Side-chain replacements in a minibinder for a DUF427 protein

The target was a DUF427 domain-containing protein from Aurantimonadaceae. Its site consisted of strands, neighbouring loops rich in acidic residues, and a phenylalanine on a helix. All structures and outcomes reported here were predictions from a structural model, and none was verified by measurement.

Target sequence: MSQTPAIRIEPEPRAVQILFHDAVIGSTKRALKLIEGSREPVYYIPREDVEMAFFQDSDRTTTCPHKGEARYWSISAEGYAAENAVWSYEQPKEAARAIAGHLAFYPDKVRIAVAEDR

Starting minibinder, 92 residues: GAEEPVRVLGAYARAFDAGDVAGMLRALRQMVAALKRSGSPEEEWRWVRSSFRVLAKAPPRKHRRVGKIFLIYLEVLVAEVVRRAERARARQ

Backbone model:
């Protein structure tokens, strides 16, 4: 059946918000939802919809065979910090090229809120 | 109900469209007060208060981006305030 995990990237029509303690890190109506096999979906937020002033550069990188190399940032806001809480595939492989220019967040380090539909 | 938060959101949106940072800051302050009066959870007006501080410190070149992030956030927040008020009435 799945000798290679299928990656699907779909627009998320609902607003998605990234919150860290009292700080609104980002808010977008243009998130992408990346689905890889049976894993939980991951939201990718356009970089221009995120306030990068909260981020500290990190030397961490990881590599996914299907998406490419990820670079990381830590978050610092409101007197709190979370190490390596944000990642991006800045030059993603073909299967994931739609997430170029987008950021993703660990849900145990930030609050990811998806708005209710009407 | 939710009339005051809706009105203040409108003021923020108009200030954003006009590039009026002082107007946006005033609307954020008014939103904190409006949310308190509407009985919103404390975390909601704390987020708006934090947004005020972020916008106030932002350099001019970031005003449009930061202003837009908060506009979208306020739209979602106010929609939730409205939904809560509607649910409260429906239980009557």
């Amino acid at each position: 059946m799945s000798q290679t995990p299928a990656i699907r990237i779909e627009p998320e029509p609902r607003a998605v918000q990234i919150l860290f303690h009292d700080a609104v890190i980002g808010s977008t109506k243009r998130a992408l939802k990346l689905i890889e096999g049976s894993r939980e979906p991951v939201y990718y937020i356009p970089r221009e919809d995120v306030e990068m002033a909260f981020f500290q550069d990190s030397d961490r990188t990881t590599t996914c065979p299907h998406k490419g190399e990820a670079r990381y940032w830590s978050i610092s806001a409101e007197g709190y910090a979370a190490e390596n809480a944000v990642w991006s595939y800045e030059q993603p492989k073909e299967a994931a090229r739609a997430i170029a220019g987008h950021l993703a967040f660990y849900p145990d380090k930030v609050r990811i809120a998806v708005a209710e539909d009407r | 109900g939710a009339e005051e938060p809706v009105r203040v959101l409108g003021a923020y949106a108009r200030a954003f469209d006009a590039g009026d940072v002082a107007g946006m800051l005033r609307a954020l302050r008014q939103m904190v007060a409006a949310l308190k009066r509407s009985g919103s959870p404390e975390e909601e007006w704390r987020w708006v208060r934090s947004s005020f501080r972020v916008l106030a410190k932002a350099p001019p070149r970031k005003h449009r981006r930061v202003g837009k992030i908060f506009l979208i956030y306020l739209e979602v927040l106010v929609a939730e305030v409205v939904r809560r008020a509607e649910r409260a009435r429906a239980r009557q």

The binder faced the site with its third and fourth helices. Each trial altered the working design, meaning the best design up to that point.

Trial 1 made R65->Y + E80->L in the fourth helix, where R65 rested against target E48 and E80 grazed target R118. Upon these replacements, the complex was predicted to form far less readily. The variant could not be placed reliably on the target, and the effects of the two changes could not be separated.

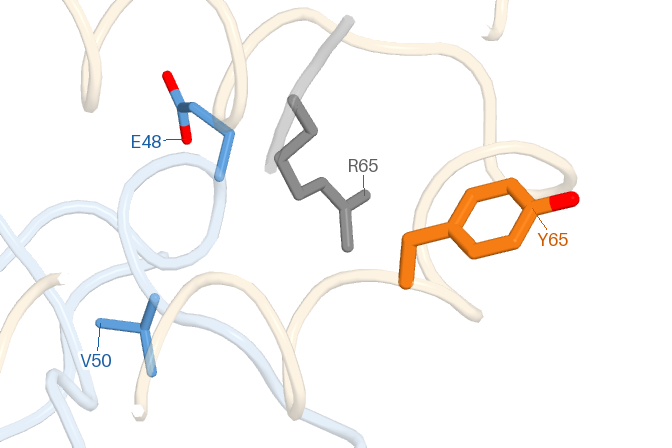
R65->Y laid onto the earlier pose, with the old side chain gray, the new one orange and target E48 and V50 blue. These views use one predicted model apiece and draw its polar contacts as dashes; the text follows the consensus of the predictions, so the two can differ.

Trial 2 made R65->H alone, again removing the arginine beside target E48. Bearing this replacement, the binder was expected to bind far less strongly. No dependable pose emerged, but histidine, being shorter and mostly uncharged, was plausibly a poor substitute next to an acidic loop.

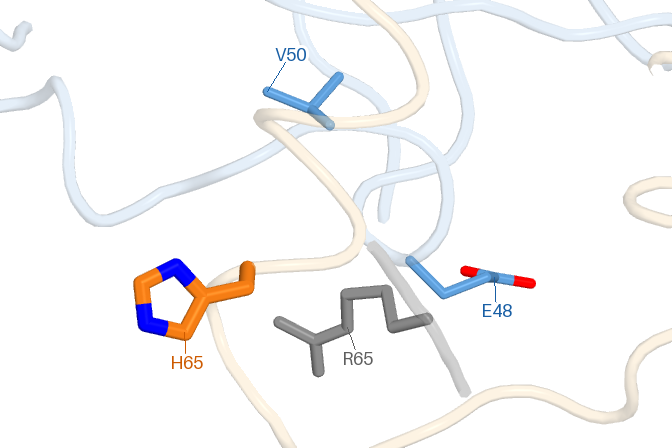
R65->H laid onto the earlier pose, beside target E48 and V50.

Trial 3 made V54->T in the third helix, where the valine lay against target F54. The replacement enhanced predicted affinity and entered the working design. Threonine kept that contact, while binder R83 no longer sat near the like charge of target R118. Threonine has valine's shape with a hydroxyl in place of a methyl, which may have suited a partly exposed position, though the local contacts did not explain the gain.

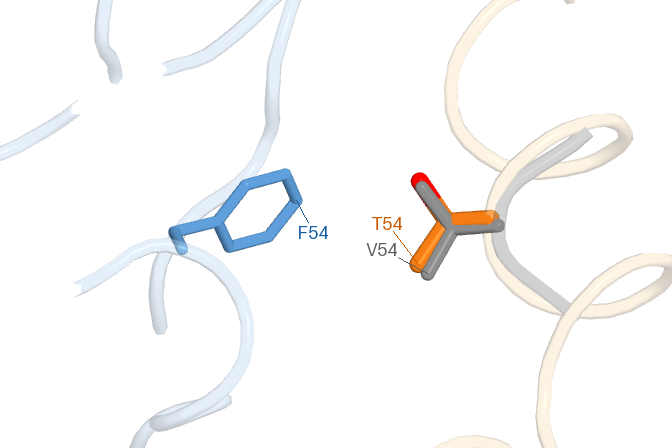
V54->T beside target F54.

Trial 4 made Y73->M + R83->G in the fourth helix. Y73 lay on target Q17 and V24, its backbone hydrogen-bonded to target S27, and R83 now formed a salt bridge with target E116. Modelled engagement of the target waned sharply, leaving no reliable pose. Loss of the ring, loss of the charge pair or glycine's tendency to loosen helices could each have contributed.

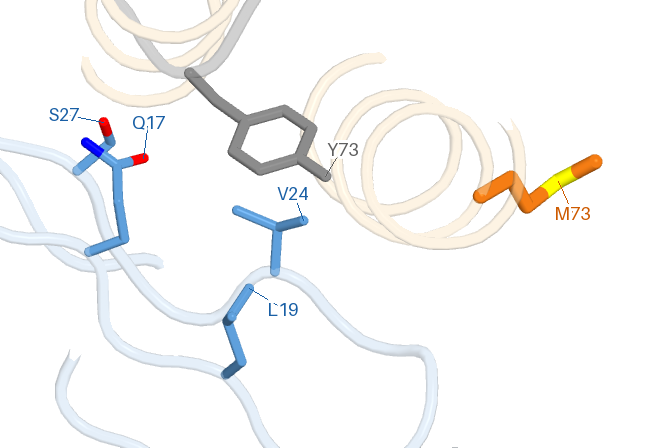
Y73->M laid onto the earlier pose, among target Q17, L19, V24 and S27.

In trial 5, the E43->D + V76->L variant was built from the working design, in which third-helix E43 paired with target R111 and fourth-helix V76 touched target Q17 and A115. It was predicted to be much the weaker binder. D43 held no lasting contact, L76 met target A15 and Q17, and the backbone hydrogen bond to target S27 passed from binder Y73 to I69. Aspartate may have been too short, or the larger leucine may have displaced the helix.

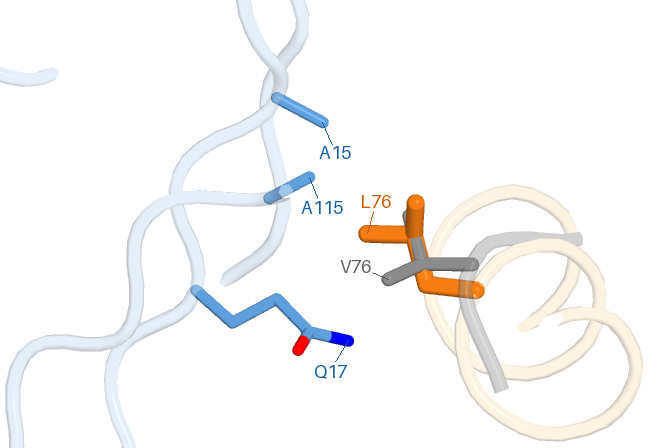
V76->L with target A15, Q17 and A115.

Trial 6 made Y73->F, removing only the hydroxyl from the ring that lay on target Q17 and V24. Relative to the working design, this was predicted to be highly detrimental to binding. No trustworthy pose was obtained, so the contacts offered no explanation.

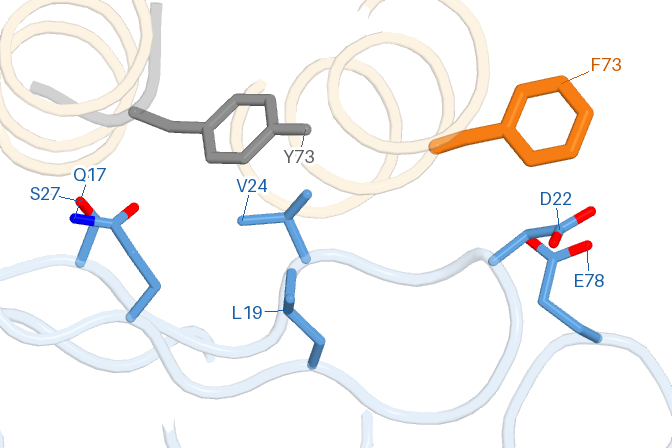
Y73->F laid onto the earlier pose, with target residues including Q17, V24 and S27.

Trial 7 made R46->Y + Y73->V. Third-helix R46 leaned on target D22 in a salt bridge, and Y73 covered target Q17 and V24. Upon these replacements, the modelled complex formed far less readily, and its arrangement was uncertain. A charge pair and a broad ring over the strands had been removed together, and either loss might have mattered.

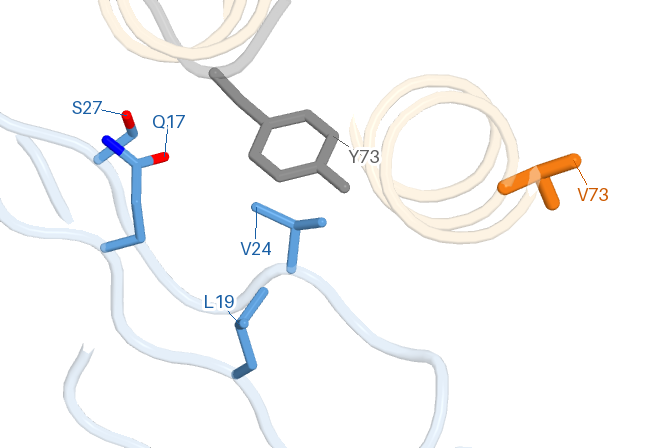
Y73->V laid onto the earlier pose, near target Q17, L19, V24 and S27.

Trial 8 made T54->I at the contact with target F54. Bearing isoleucine, the binder was predicted to bind far less strongly. I54 still touched the phenylalanine, but binder F70 left target V24 and binder Y73 lost its backbone bond to target S27. Since valine and threonine both fared better, the extra bulk probably disturbed the seating of the neighbouring helix.

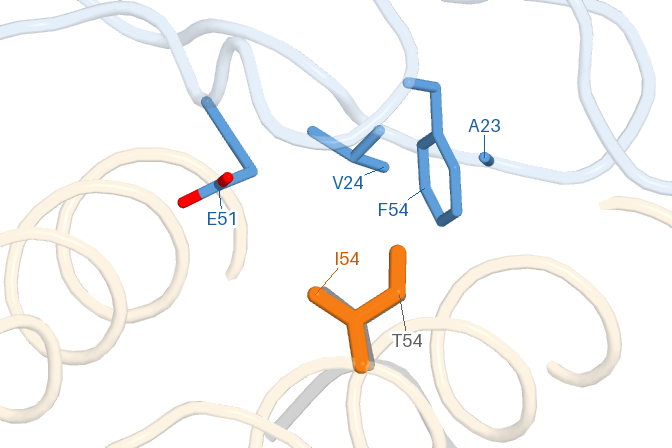
T54->I with target A23, V24, E51 and F54.

Trial 9 made R46->N, exchanging the arginine that paired with target D22. The replacement was roughly neutral for computed affinity and was not retained. N46 only brushed D22, and binder E80 was no longer close to the like-charged target E116. Either the salt bridge contributed little, or the relieved repulsion offset its loss.

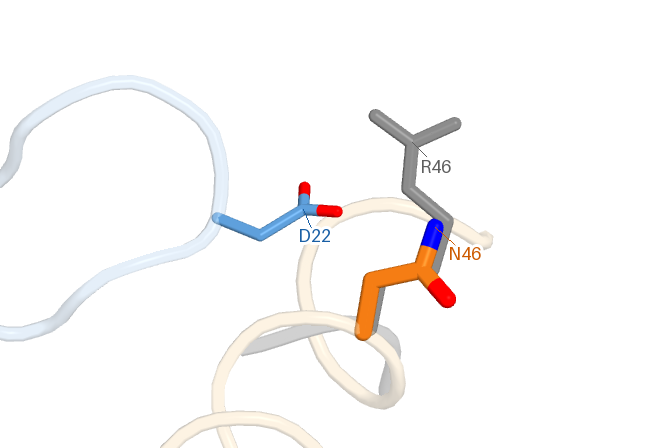
R46->N beside target D22.

Trial 10 made R53->A + R65->Y. Third-helix R53 formed a salt bridge with target E78, while R65 lay along target E48 and hydrogen-bonded to the backbone of target V50. Predicted engagement fell steeply. Neither new residue kept a stable contact, and binder I69 and V76 lost their packing against target S27 and A115 respectively. A new salt bridge from binder R87 to target E116 apparently could not make up for the two arginines withdrawn from the acidic loops.

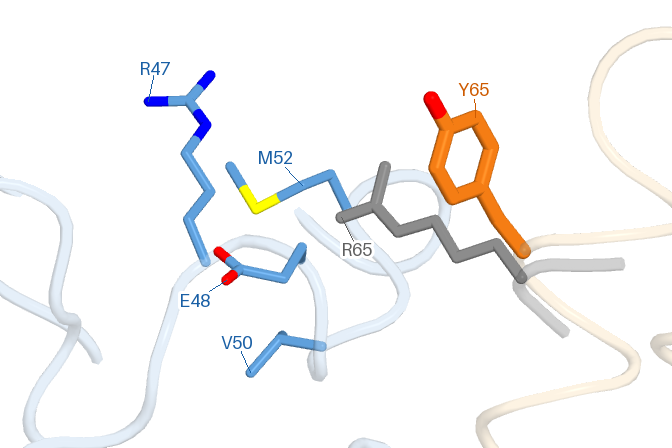
R65->Y with target R47, E48, V50 and M52.

In trial 11, the W47->S + Y73->F variant was built from the working design. Third-helix W47 nestled against target L19, D22 and R111 and hydrogen-bonded to the backbone of target H21, while Y73 lay on target Q17 and V24. The variant was by far the weaker binder in prediction and had no settled pose. Serine could hardly fill tryptophan's space, but Y73->F alone had already fared badly in this background, so the cost of W47->S remained unknown.

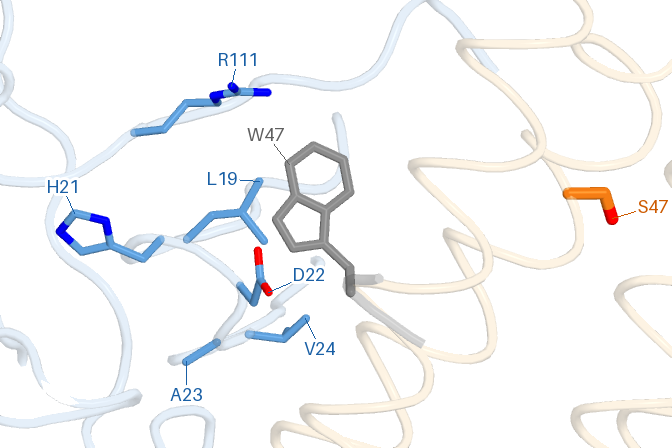
W47->S laid onto the earlier pose, with target residues including L19, H21, D22 and R111.

Trial 12 made E42->P + K62->D. Third-helix E42 had no persistent target contact, and fourth-helix K62 formed a salt bridge with target E51. The pair was predicted to be beneficial for binding, and both replacements joined T54 in the working design. Neither new residue touched the target steadily, binder I69 released target E51, and binder Y73 released target Q17. The contacts did not readily explain the gain. Proline and aspartate often suit the beginnings of helices, so either may have acted through the binder's own fold.

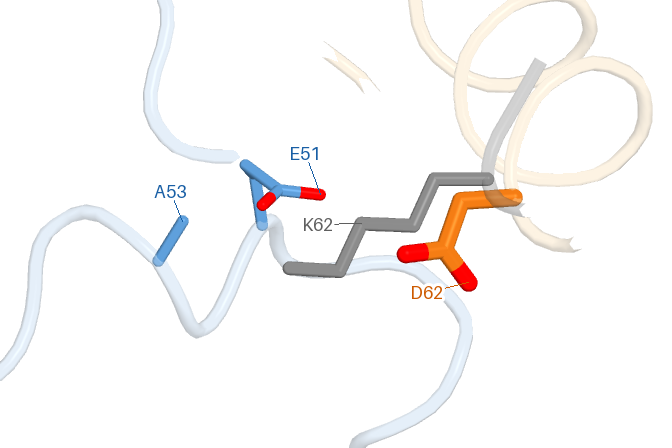
K62->D with target E51 and A53.

Trial 13 made I69->H in the fourth helix, where isoleucine fitted against target G26, S27, D49 and V50. Upon this replacement, the complex was expected to form far less readily. Histidine merely skimmed target G26, S27, D49 and E51, although binder T54 gained contact with that glutamate. A flat, polar ring probably could not reproduce the close fit of a branched hydrocarbon.

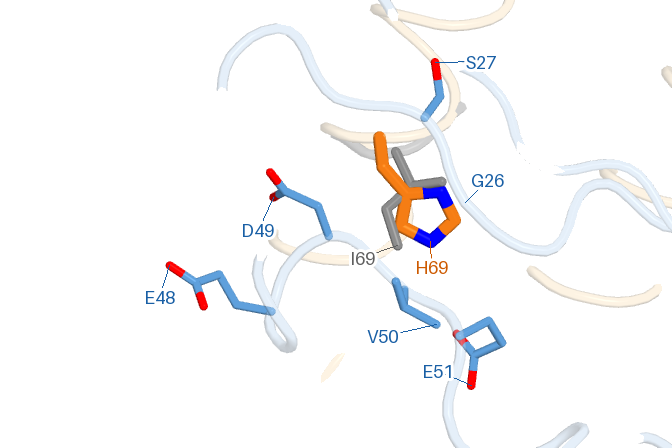
I69->H among target residues including G26, S27, D49 and V50.

Trial 14 made R65->G + F70->P. R65 touched target E48, bonded to the backbone of target V50 and by now also paired with target E51, while F70 rested on target V24. Bearing both replacements, the binder was modelled to bind less strongly. G65 scarcely reached target E51, P70 made no lasting contact, and binder W47 lost its hold on target H21 and R111. Binder V66 and K68 found new hydrogen bonds to target E51 and E48, suggesting that two helix-weakening residues had reseated the interface.

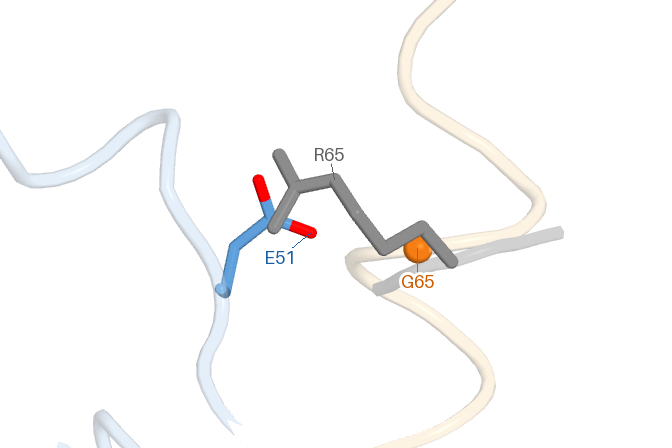
R65->G near target E51, with the old binder laid onto the new pose.

Trial 15 made R65->T + V66->H, where R65 engaged target E48, V50 and E51, and V66 only grazed the last of these. Together the replacements greatly reduced predicted affinity. H66 pressed against target E51 and hydrogen-bonded to it, and binder K68 paired with target D49, but T65 hardly met the loop and binder W47 left target V24. The added polar contacts seemingly did not replace the arginine's reach.

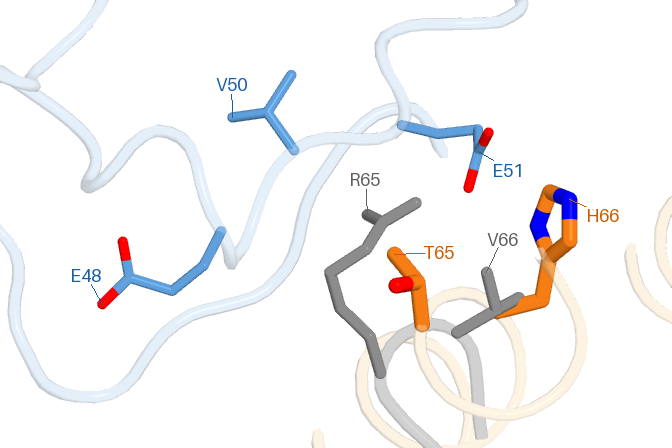
R65->T + V66->H with target E48, V50 and E51.

Trial 16 made S51->E + R65->K. Third-helix S51 lightly touched target V24, and R65 held target E48, V50 and E51. Computed engagement waned markedly. Lysine kept the first two contacts but not the salt bridge, and the new glutamate settled on target V24 as binder W47 left it. Lysine may have lacked arginine's ability to bond in several directions, or the acid may have been ill suited to a nonpolar spot.

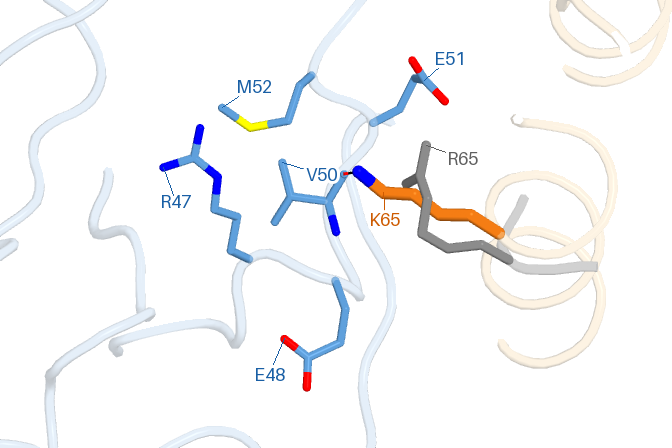
R65->K with target residues including E48, V50 and E51.

In trial 17, the S50->K + I69->T variant was built from the working design. Third-helix S50 sat against target D22, hydrogen-bonding to its backbone and to target E78, while I69 fitted against target G26, S27, D49 and V50. This was predicted to be a far weaker binder, and it could not be positioned with confidence. Lysine may have crowded the serine's niche, or threonine may have offered too little nonpolar surface.

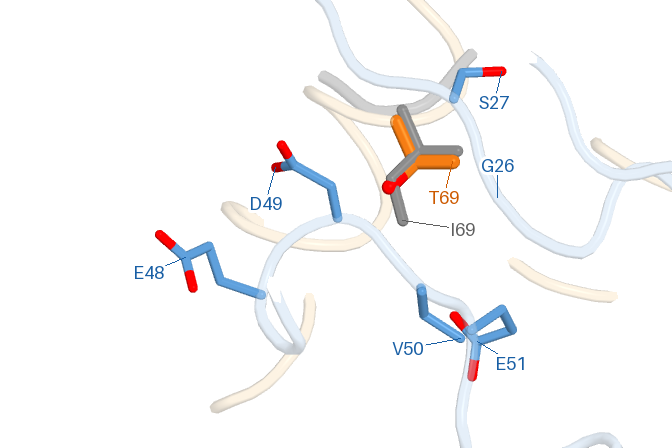
I69->T with target residues including G26, S27, D49 and V50.

Trial 18 made V66->N at the fourth-helix valine that grazed target E51. Relative to the working design, it was expected to be detrimental to binding. Asparagine hydrogen-bonded to target E51, but binder D62 now lay close to that same acid. Repulsion, or the cost of stripping water from polar groups, may have outweighed the new bond.

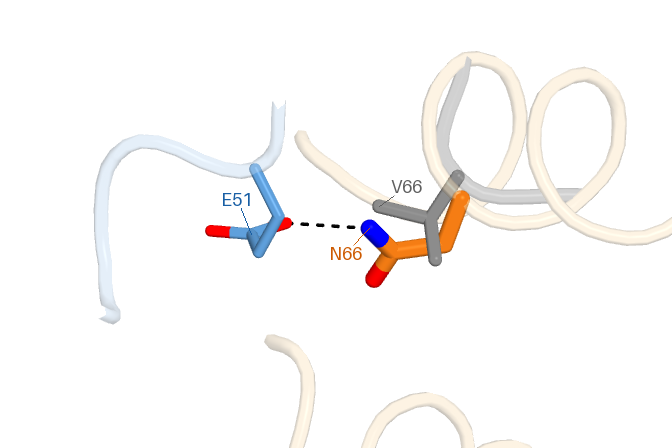
V66->N beside target E51.

Trial 19 made E43->Q + Y73->F. E43 paired with target R111, and Y73 lay on target V24 with its backbone bonded to target S27. Upon these replacements, the complex was predicted to form more readily, and both were kept. Q43 hydrogen-bonded to target D22, F73 retained the tyrosine's contacts and added target Q17, and binder W47 left target R111. A neutral amide may have suited the vicinity of D22 better than an acid. Because Y73->F had fared badly in trial 6, its acceptance here probably depended on Q43, on the intervening P42 and D62, or on both.

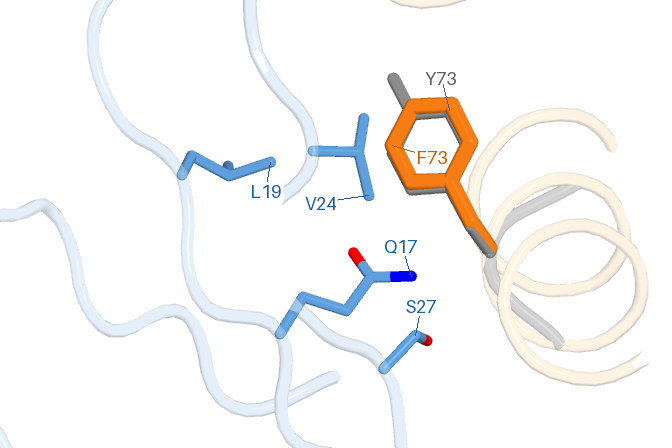
Y73->F among target Q17, L19, V24 and S27.

The best design overall thus carried E42->P + E43->Q + V54->T + K62->D + Y73->F. It was predicted to be far better than the start, with a confidently modelled interface.

Final sequence: GAEEPVRVLGAYARAFDAGDVAGMLRALRQMVAALKRSGSPPQEWRWVRSSFRTLAKAPPRDHRRVGKIFLIFLEVLVAEVVRRAERARARQ

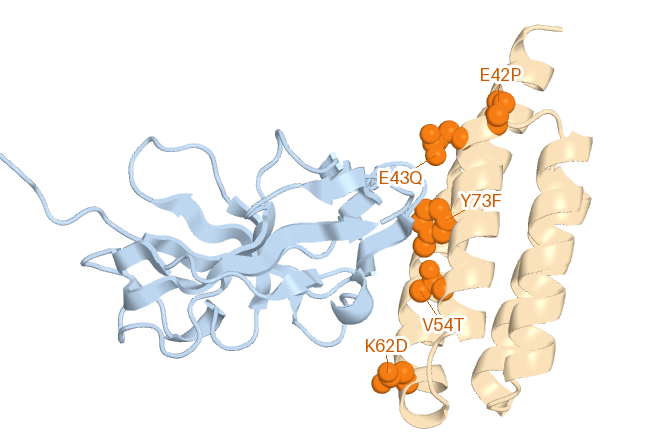
The final complex, with the target pale blue, the binder pale orange and side chains that differ from the start as orange spheres.

On the binder's fourth helix, the predictions favored nonpolar packing over the target's strands, flanked by charged residues. Isoleucine suited position 69 against target G26, S27, D49 and V50, with F70 on target V24, I72 on target S27 to K29, and a compact V76 by target Q17 and A115. Every working design had an aromatic ring at 73, the choice of tyrosine or phenylalanine depending on the rest of the sequence. Arginine was favored at 65, facing the acidic loop from target E48 to E51; every variant without it fared worse, although only the histidine replacement was tried alone. Binder E75 and R83 added salt bridges to target K29 and E116.

On the third helix, the favored design placed W47 by target L19, H21 and V24, the neutral polar Q43 and S50 by target D22, R53 by target E78, and a small threonine against target F54, whereas the arginine at 46 appeared dispensable. The predictions argued against extra bulk at binder position 54, polar residues at 66 or 69, and glycine or proline within the contacting stretch of the fourth helix, though several of these lessons rested on paired replacements. They generally favored preserving the fit of both helices over adding a hydrogen bond or salt bridge at its expense.